# Minibinder edits against an FHA domain-containing protein

The target was an FHA domain-containing protein from unclassified Sorangiineae.

Target sequence: MTASSSTHVAVTLSVYRRERLVKTVTLRDPVLRIGTDPRSQLSIDDTTASRTHAVVEVREDGPTLIDLGTNSGTWVNGARVNRCRLRVGDEIRIGTTHIHVERIEAAAN

Starting binder: SEIKQFERKLEIFLRLIEENKNNKEFIKAYFEIFFEPIYEDYQEEVEAIAGDEELLRELRKAYEKFLRKVKKILNQ

All structures and binding effects below were predicted computationally, and none was measured.

## The first helix and the middle of the second

Candidate 1 changed the starting binder's Arg8 to Lys and Glu25 to Ser. Arg8 had hydrogen-bonded to target Asn71 and the Gly69 backbone, while Glu25 had rested on target Pro30. With these edits, the binder was predicted to bind less avidly, and the start remained the baseline. Lys8 kept the Gly69 bond but missed Asn71, and Ser25 only grazed Pro30. Either loss could have mattered.

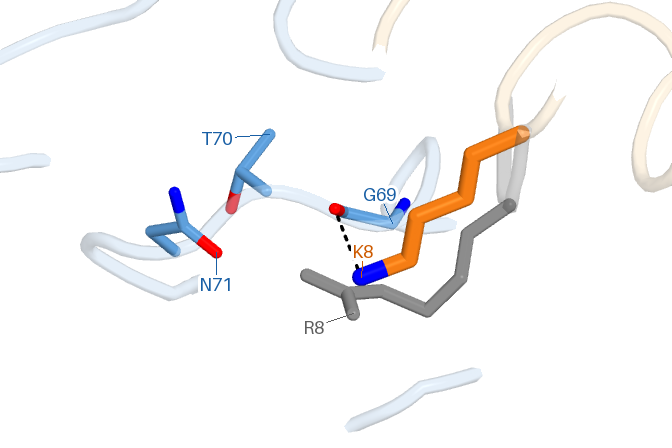
Binder Arg8 to Lys near target Gly69, Thr70 and Asn71, with the old side chain gray, the new one orange and target residues blue. The close-ups each come from a single predicted structure, whose polar contacts are dashed; some don't hold up in repeat predictions, and the text doesn't count them.

Candidate 2 changed Ile12 to Val and Phe34 to Ala. Both had packed against target Leu68, and Phe34 also against Val55. The pair was predicted to favor binding and became the baseline. Val12 still met Leu68, Ala34 merely brushed target Arg33 and Val55, and binder Lys9 gained backbone bonds to target Thr52 and Leu68. Less bulk may have let the helices settle, although neither edit was tested alone.

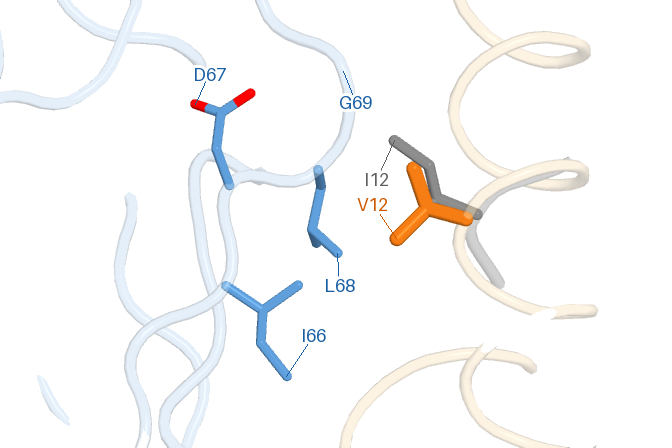
Binder Ile12 to Val beside target Ile66, Asp67, Leu68 and Gly69.

Candidate 3 changed Phe26 to Thr, removing a ring that lay across target Pro30, Glu57, Val58 and Arg59. Following this edit, predicted binding was reduced, and it was dropped. Thr26 made only glancing contact with target Pro30 and Val31, and binder Arg8 lost its hydrogen bonds. Threonine was probably too small to cover this broad patch.

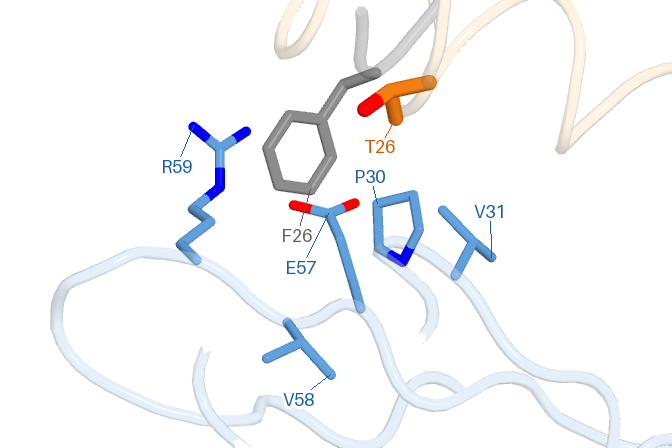
Binder Phe26 to Thr near target Pro30, Val31, Glu57, Val58 and Arg59.

Candidate 4 changed Val12, which leaned on target Leu68, to Ala. Modelled binding went down, so valine stayed. Ala12 had no persistent target contact, and binder Arg8 again lost its bonds. A lone methyl group apparently could not reach the leucine as valine and isoleucine had.

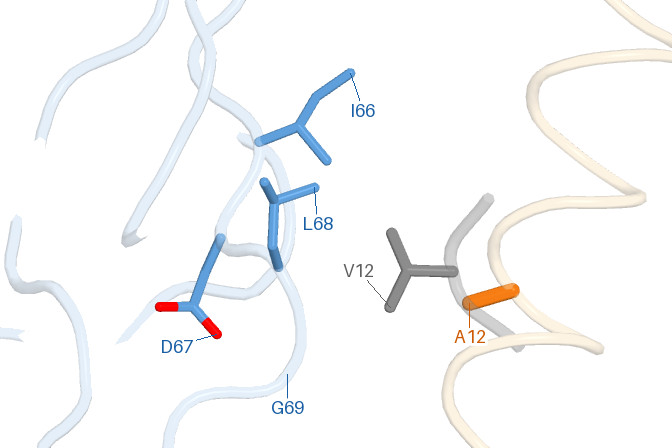
Binder Val12 to Ala beside target Ile66, Asp67, Leu68 and Gly69.

## The polar edges

Candidate 5 changed Glu19 to Pro and Glu44 to Met. Glu19 had formed a salt bridge with target Arg83 while lying near the like-charged Glu57, and Glu44 had paired with target Arg39. This binder was expected to bind less avidly and was set aside. Pro19 only skimmed target Arg59, and Met44 found no lasting partner. The lost charge pairs, or proline's disruption of helical hydrogen bonding, could have been responsible.

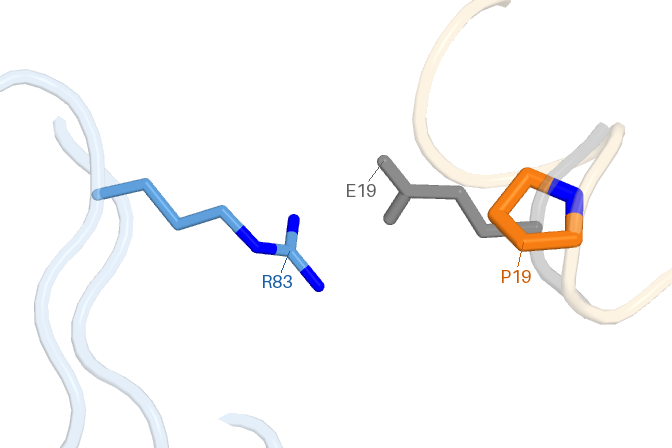
Binder Glu19 to Pro near target Arg83.

Candidate 6 changed Asn20 to Glu and Ala34 to Gln. Asn20 had hydrogen-bonded to target Glu57 and Arg59, and Ala34 had sat lightly by target Arg33 and Val55. The pair appeared strongly unfavorable to predicted binding and was discarded. Glu20 paired with Arg59 but brought a negative charge near Glu57. Gln34 pressed against target Val31, Arg33 and Val55, and binder Ile33 lost its backbone bond to Arg33. Repulsion and crowding were both plausible causes.

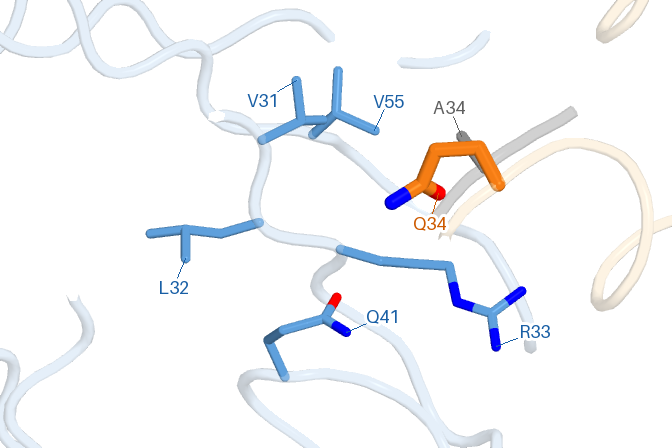
Binder Ala34 to Gln among target Val31, Leu32, Arg33, Gln41 and Val55.

## Around target Thr52 and Leu68

Candidate 7 changed Lys9 to Ile. The lysine had packed on target Leu68 and hydrogen-bonded to the backbones of Thr52 and Leu68. Computed binding was reduced, and the baseline stood. Ile9 kept the packing but had no side-chain donor for those bonds, which may explain the decline.

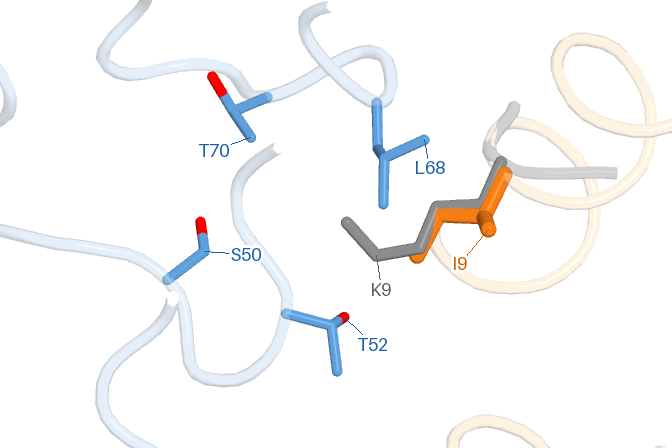
Binder Lys9 to Ile near target Ser50, Thr52, Leu68 and Thr70.

Candidate 8 changed Ala34, still only lightly touching target Arg33 and Val55, to Tyr. Predicted binding went down sharply, and alanine was retained. Tyr34 packed against target Thr52 and Leu68, while binder Lys9 lost its hold on Leu68. The ring may have intruded on the lysine's space, consistent with the gains Lys9 had made when Phe34 was removed.

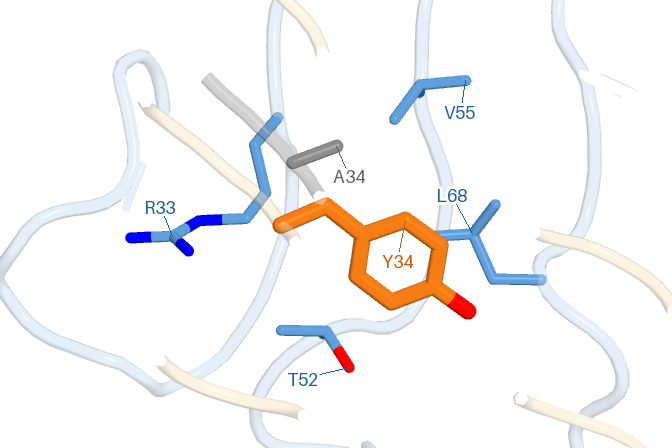
Binder Ala34 to Tyr among target Arg33, Thr52, Val55 and Leu68.

Candidate 9 changed Pro37 to Val in the second helix, where the proline had just grazed target Arg33. With this edit, the binder was predicted to bind more avidly, and it became the baseline. Val37 packed against target Arg33 and Thr52, and binder Gln5 gained contacts with target Thr70 and Asn71, although Lys9 loosened from Leu68. Valine probably filled the space better, and its backbone NH may have steadied the helix.

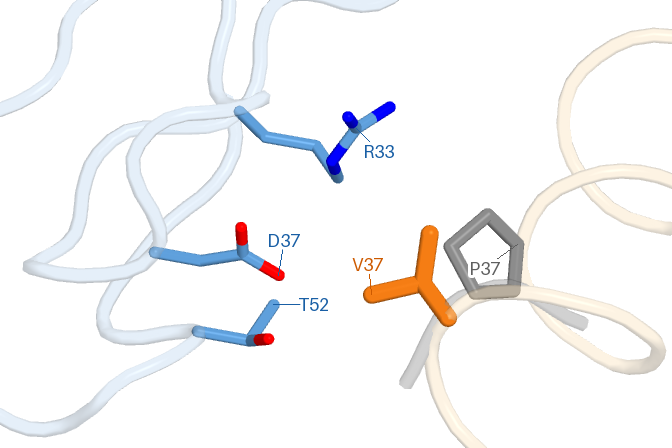
Binder Pro37 to Val near target Arg33, Asp37 and Thr52.

## The first helix against the target loops

Candidate 10 changed Lys9 to Gln and Asp52 to Asn. Lys9 now only brushed target Thr52 and Leu68, and the binder's Asp52 lay in a loop without steady target contact. The edits seemed unfavorable to modelled binding and were not kept. Gln9 bonded to the Thr52 backbone, but binder Asp41 lost its own bond to Thr52, and Val37 left target Arg33. Asn52 stayed uninvolved. The new bond may not have repaid those losses.

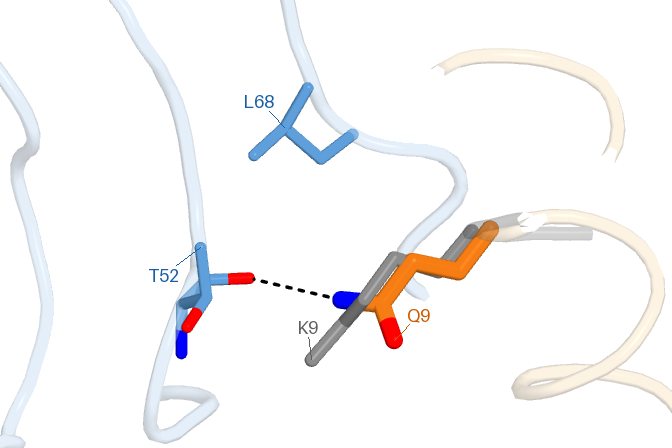
Binder Lys9 to Gln beside target Thr52 and Leu68.

Candidate 11 changed Arg8 to Lys and Phe31 to Tyr. Arg8 had bridged target Gly69 and Asn71, whereas Phe31 had no regular target partner. Following these edits, predicted binding was reduced, and both were dropped. Lys8 lay against Gly69 without either hydrogen bond, and Tyr31 made no stable contact. As in candidate 1, lysine seemed a poor substitute for arginine's forked guanidinium group, though a second edit again clouded the attribution.

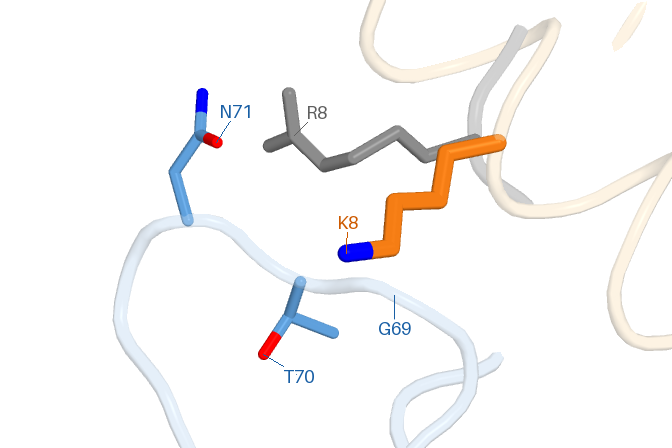
Binder Arg8 to Lys near target Gly69, Thr70 and Asn71.

Candidate 12 changed Lys9 to Gln alone, at its light contact with target Thr52 and Leu68. Computed binding fell steeply, so lysine stayed. Gln9 touched the same residues just as faintly, and binder Asp41 again lost its bond to Thr52. The positive charge may have mattered, but the contacts did not account for so large a drop.

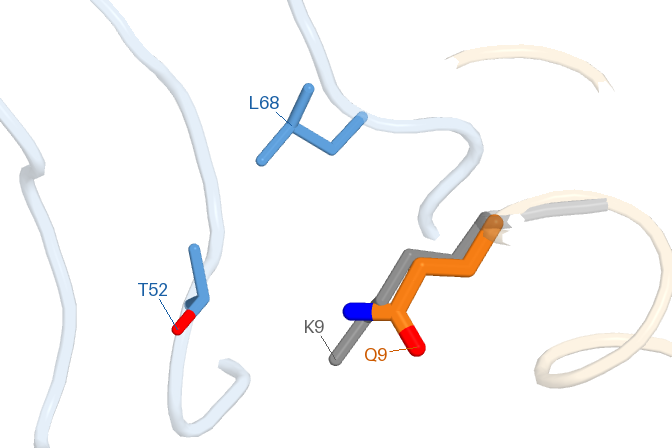
Binder Lys9 to Gln beside target Thr52 and Leu68.

Candidate 13 combined Lys9 to Gln, at that same light contact, with Ile38 to Leu, at a position lacking steady target contact. This binder was expected to bind far less avidly and was discarded. Gln9 bonded to the target Thr52 backbone, Leu38 remained unengaged, and the bond from binder Asp41 to Thr52 vanished once more. Given candidate 12, the glutamine could have sufficed to cause the decline.

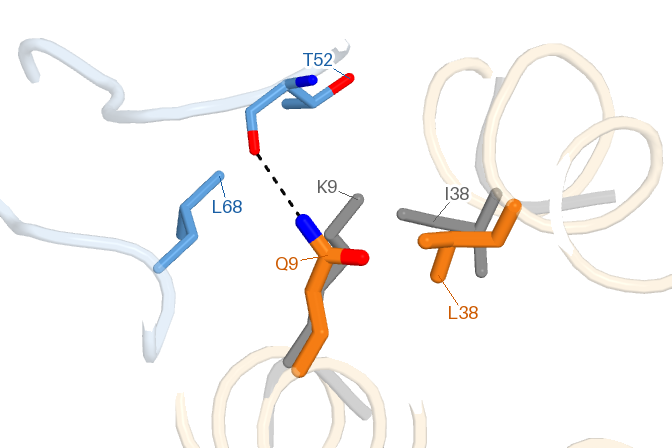
Binder Lys9 to Gln and Ile38 to Leu, with target Thr52 and Leu68.

Candidate 14 changed Arg8, the donor to target Gly69 and Asn71, to Tyr. The edit appeared highly unfavorable to predicted binding and was not adopted. Tyr8 rested on Gly69 but formed neither bond, and binder Gln5 lost contacts with target Thr70 and the Asn71 backbone. This loop seemed to need hydrogen bonds that a ring's packing could not replace.

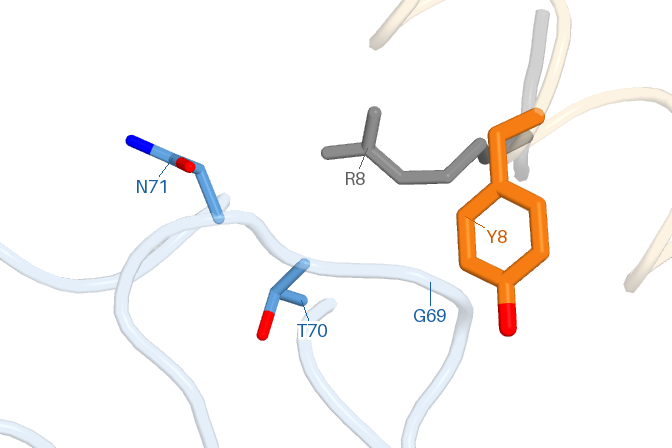
Binder Arg8 to Tyr near target Gly69, Thr70 and Asn71.

## The strand face around target Glu57 and Ile66

Candidate 15 changed Leu16, which packed against target Ile66, to Ile. Predicted binding was greatly reduced, and leucine was kept. The variant could not be placed on the target with confidence, so no new contacts could be read. Isoleucine branches nearer the backbone and may have fitted poorly, but that remained conjecture.

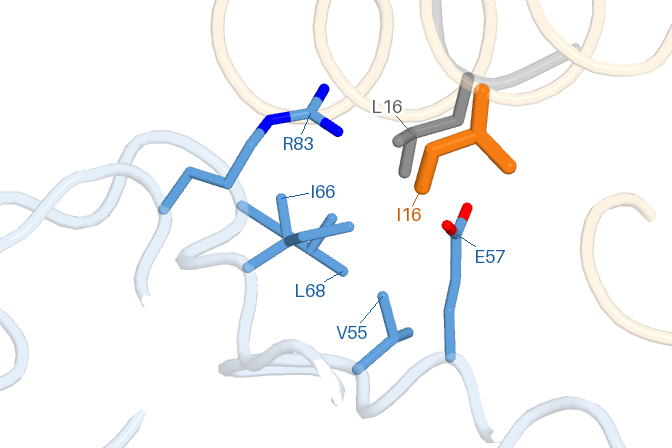
Binder Leu16 to Ile, laid onto the earlier design's pose, with target Val55, Glu57, Ile66, Leu68 and Arg83.

Candidate 16 changed Lys9 to Gln and Asn20 to His. Lys9 had skimmed target Thr52 and Leu68, and Asn20 had bonded to target Glu57 and Arg59. Modelled binding went down, leaving the baseline unchanged. His20 preserved both bonds, and Gln9 again reached the Thr52 backbone while binder Asp41 lost its bond there. The drop was milder than with Gln9 alone, so histidine may have been tolerated.

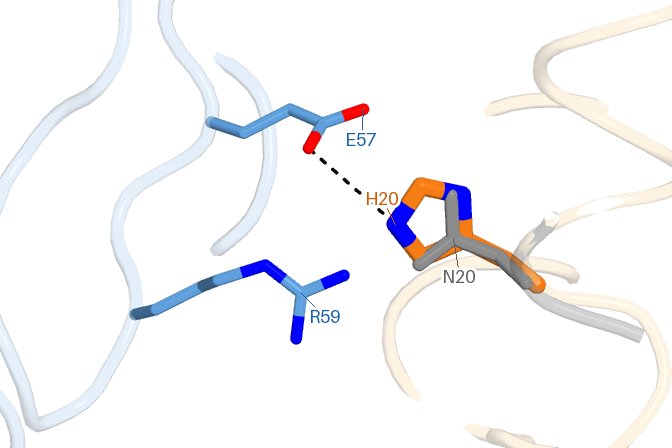
Binder Asn20 to His beside target Glu57 and Arg59.

Candidate 17 changed Phe26 to Lys. The ring had covered target Pro30, Val31, Glu57, Val58 and Arg59. With this edit, the binder was predicted to bind much less avidly, and it was dropped. Lys26 kept some packing, formed a salt bridge with Glu57 and bonded to the Val58 backbone. However, the pose shifted, and binder Gln5 and Arg8 lost contacts with the target's Gly69 to Asn71 loop. As threonine had also suggested, the flat ring probably helped seat the whole binder.

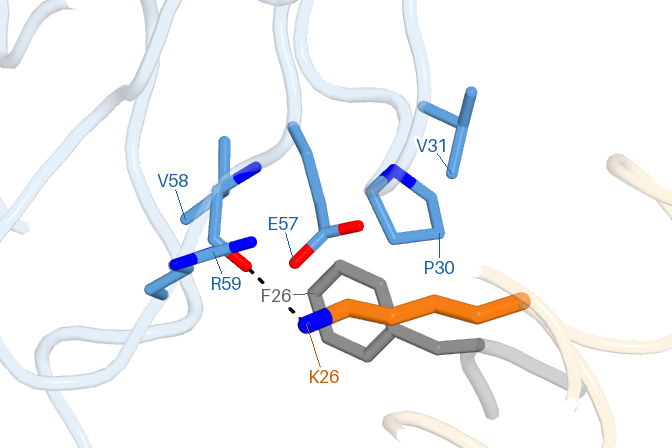
Binder Phe26 to Lys near target Pro30, Val31, Glu57, Val58 and Arg59.

## The whole interface

The best design was candidate 9, carrying Ile12 to Val, Phe34 to Ala and Pro37 to Val. It was predicted to bind far better than the start, with a confidently modelled interface.

Final binder: SEIKQFERKLEVFLRLIEENKNNKEFIKAYFEIAFEVIYEDYQEEVEAIAGDEELLRELRKAYEKFLRKVKKILNQ

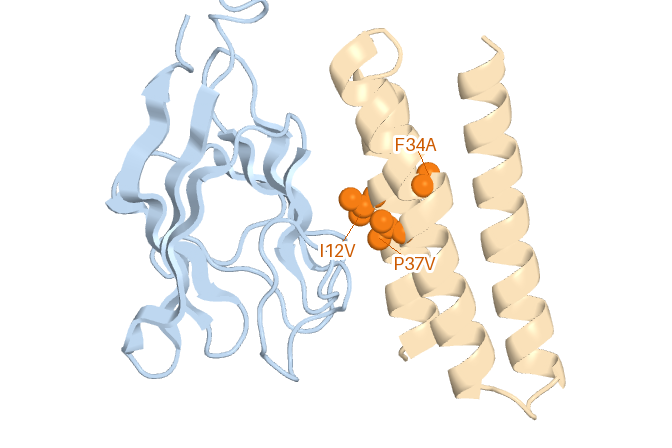
The final complex, with the target pale blue, the binder pale orange and side chains that differ from the start as orange spheres.

The predictions favored a well-fitted nonpolar center: binder Val12 on target Leu68, Leu16 on Ile66, the Phe26 ring across Pro30, Val31 and Glu57 to Arg59, and Val37 on Arg33 and Thr52. The best design kept position 34 small. Binder Ala29, Tyr30 and Ile33 also covered target Val31, but were never varied.

At the edges, the predictions favored Arg8 as a donor to target Gly69 and Asn71, supported by binder Gln5, and Lys9 despite its faint final contacts. Binder Asn20 offered a neutral partner to both target Glu57 and Arg59, while the acidic Glu19, Glu40 and Asp41 paired with target Arg83, Arg39 and Arg51, respectively.

Single edits argued against alanine at binder position 12, isoleucine at 16, tyrosine at 8 or 34, and replacing Lys9 or Phe26. Lysine at 8, proline at 19, glutamate at 20 and glutamine at 34 were disfavored only alongside other edits. Overall, the predictions favored preserving the fit of both helices over adding a local contact at its expense.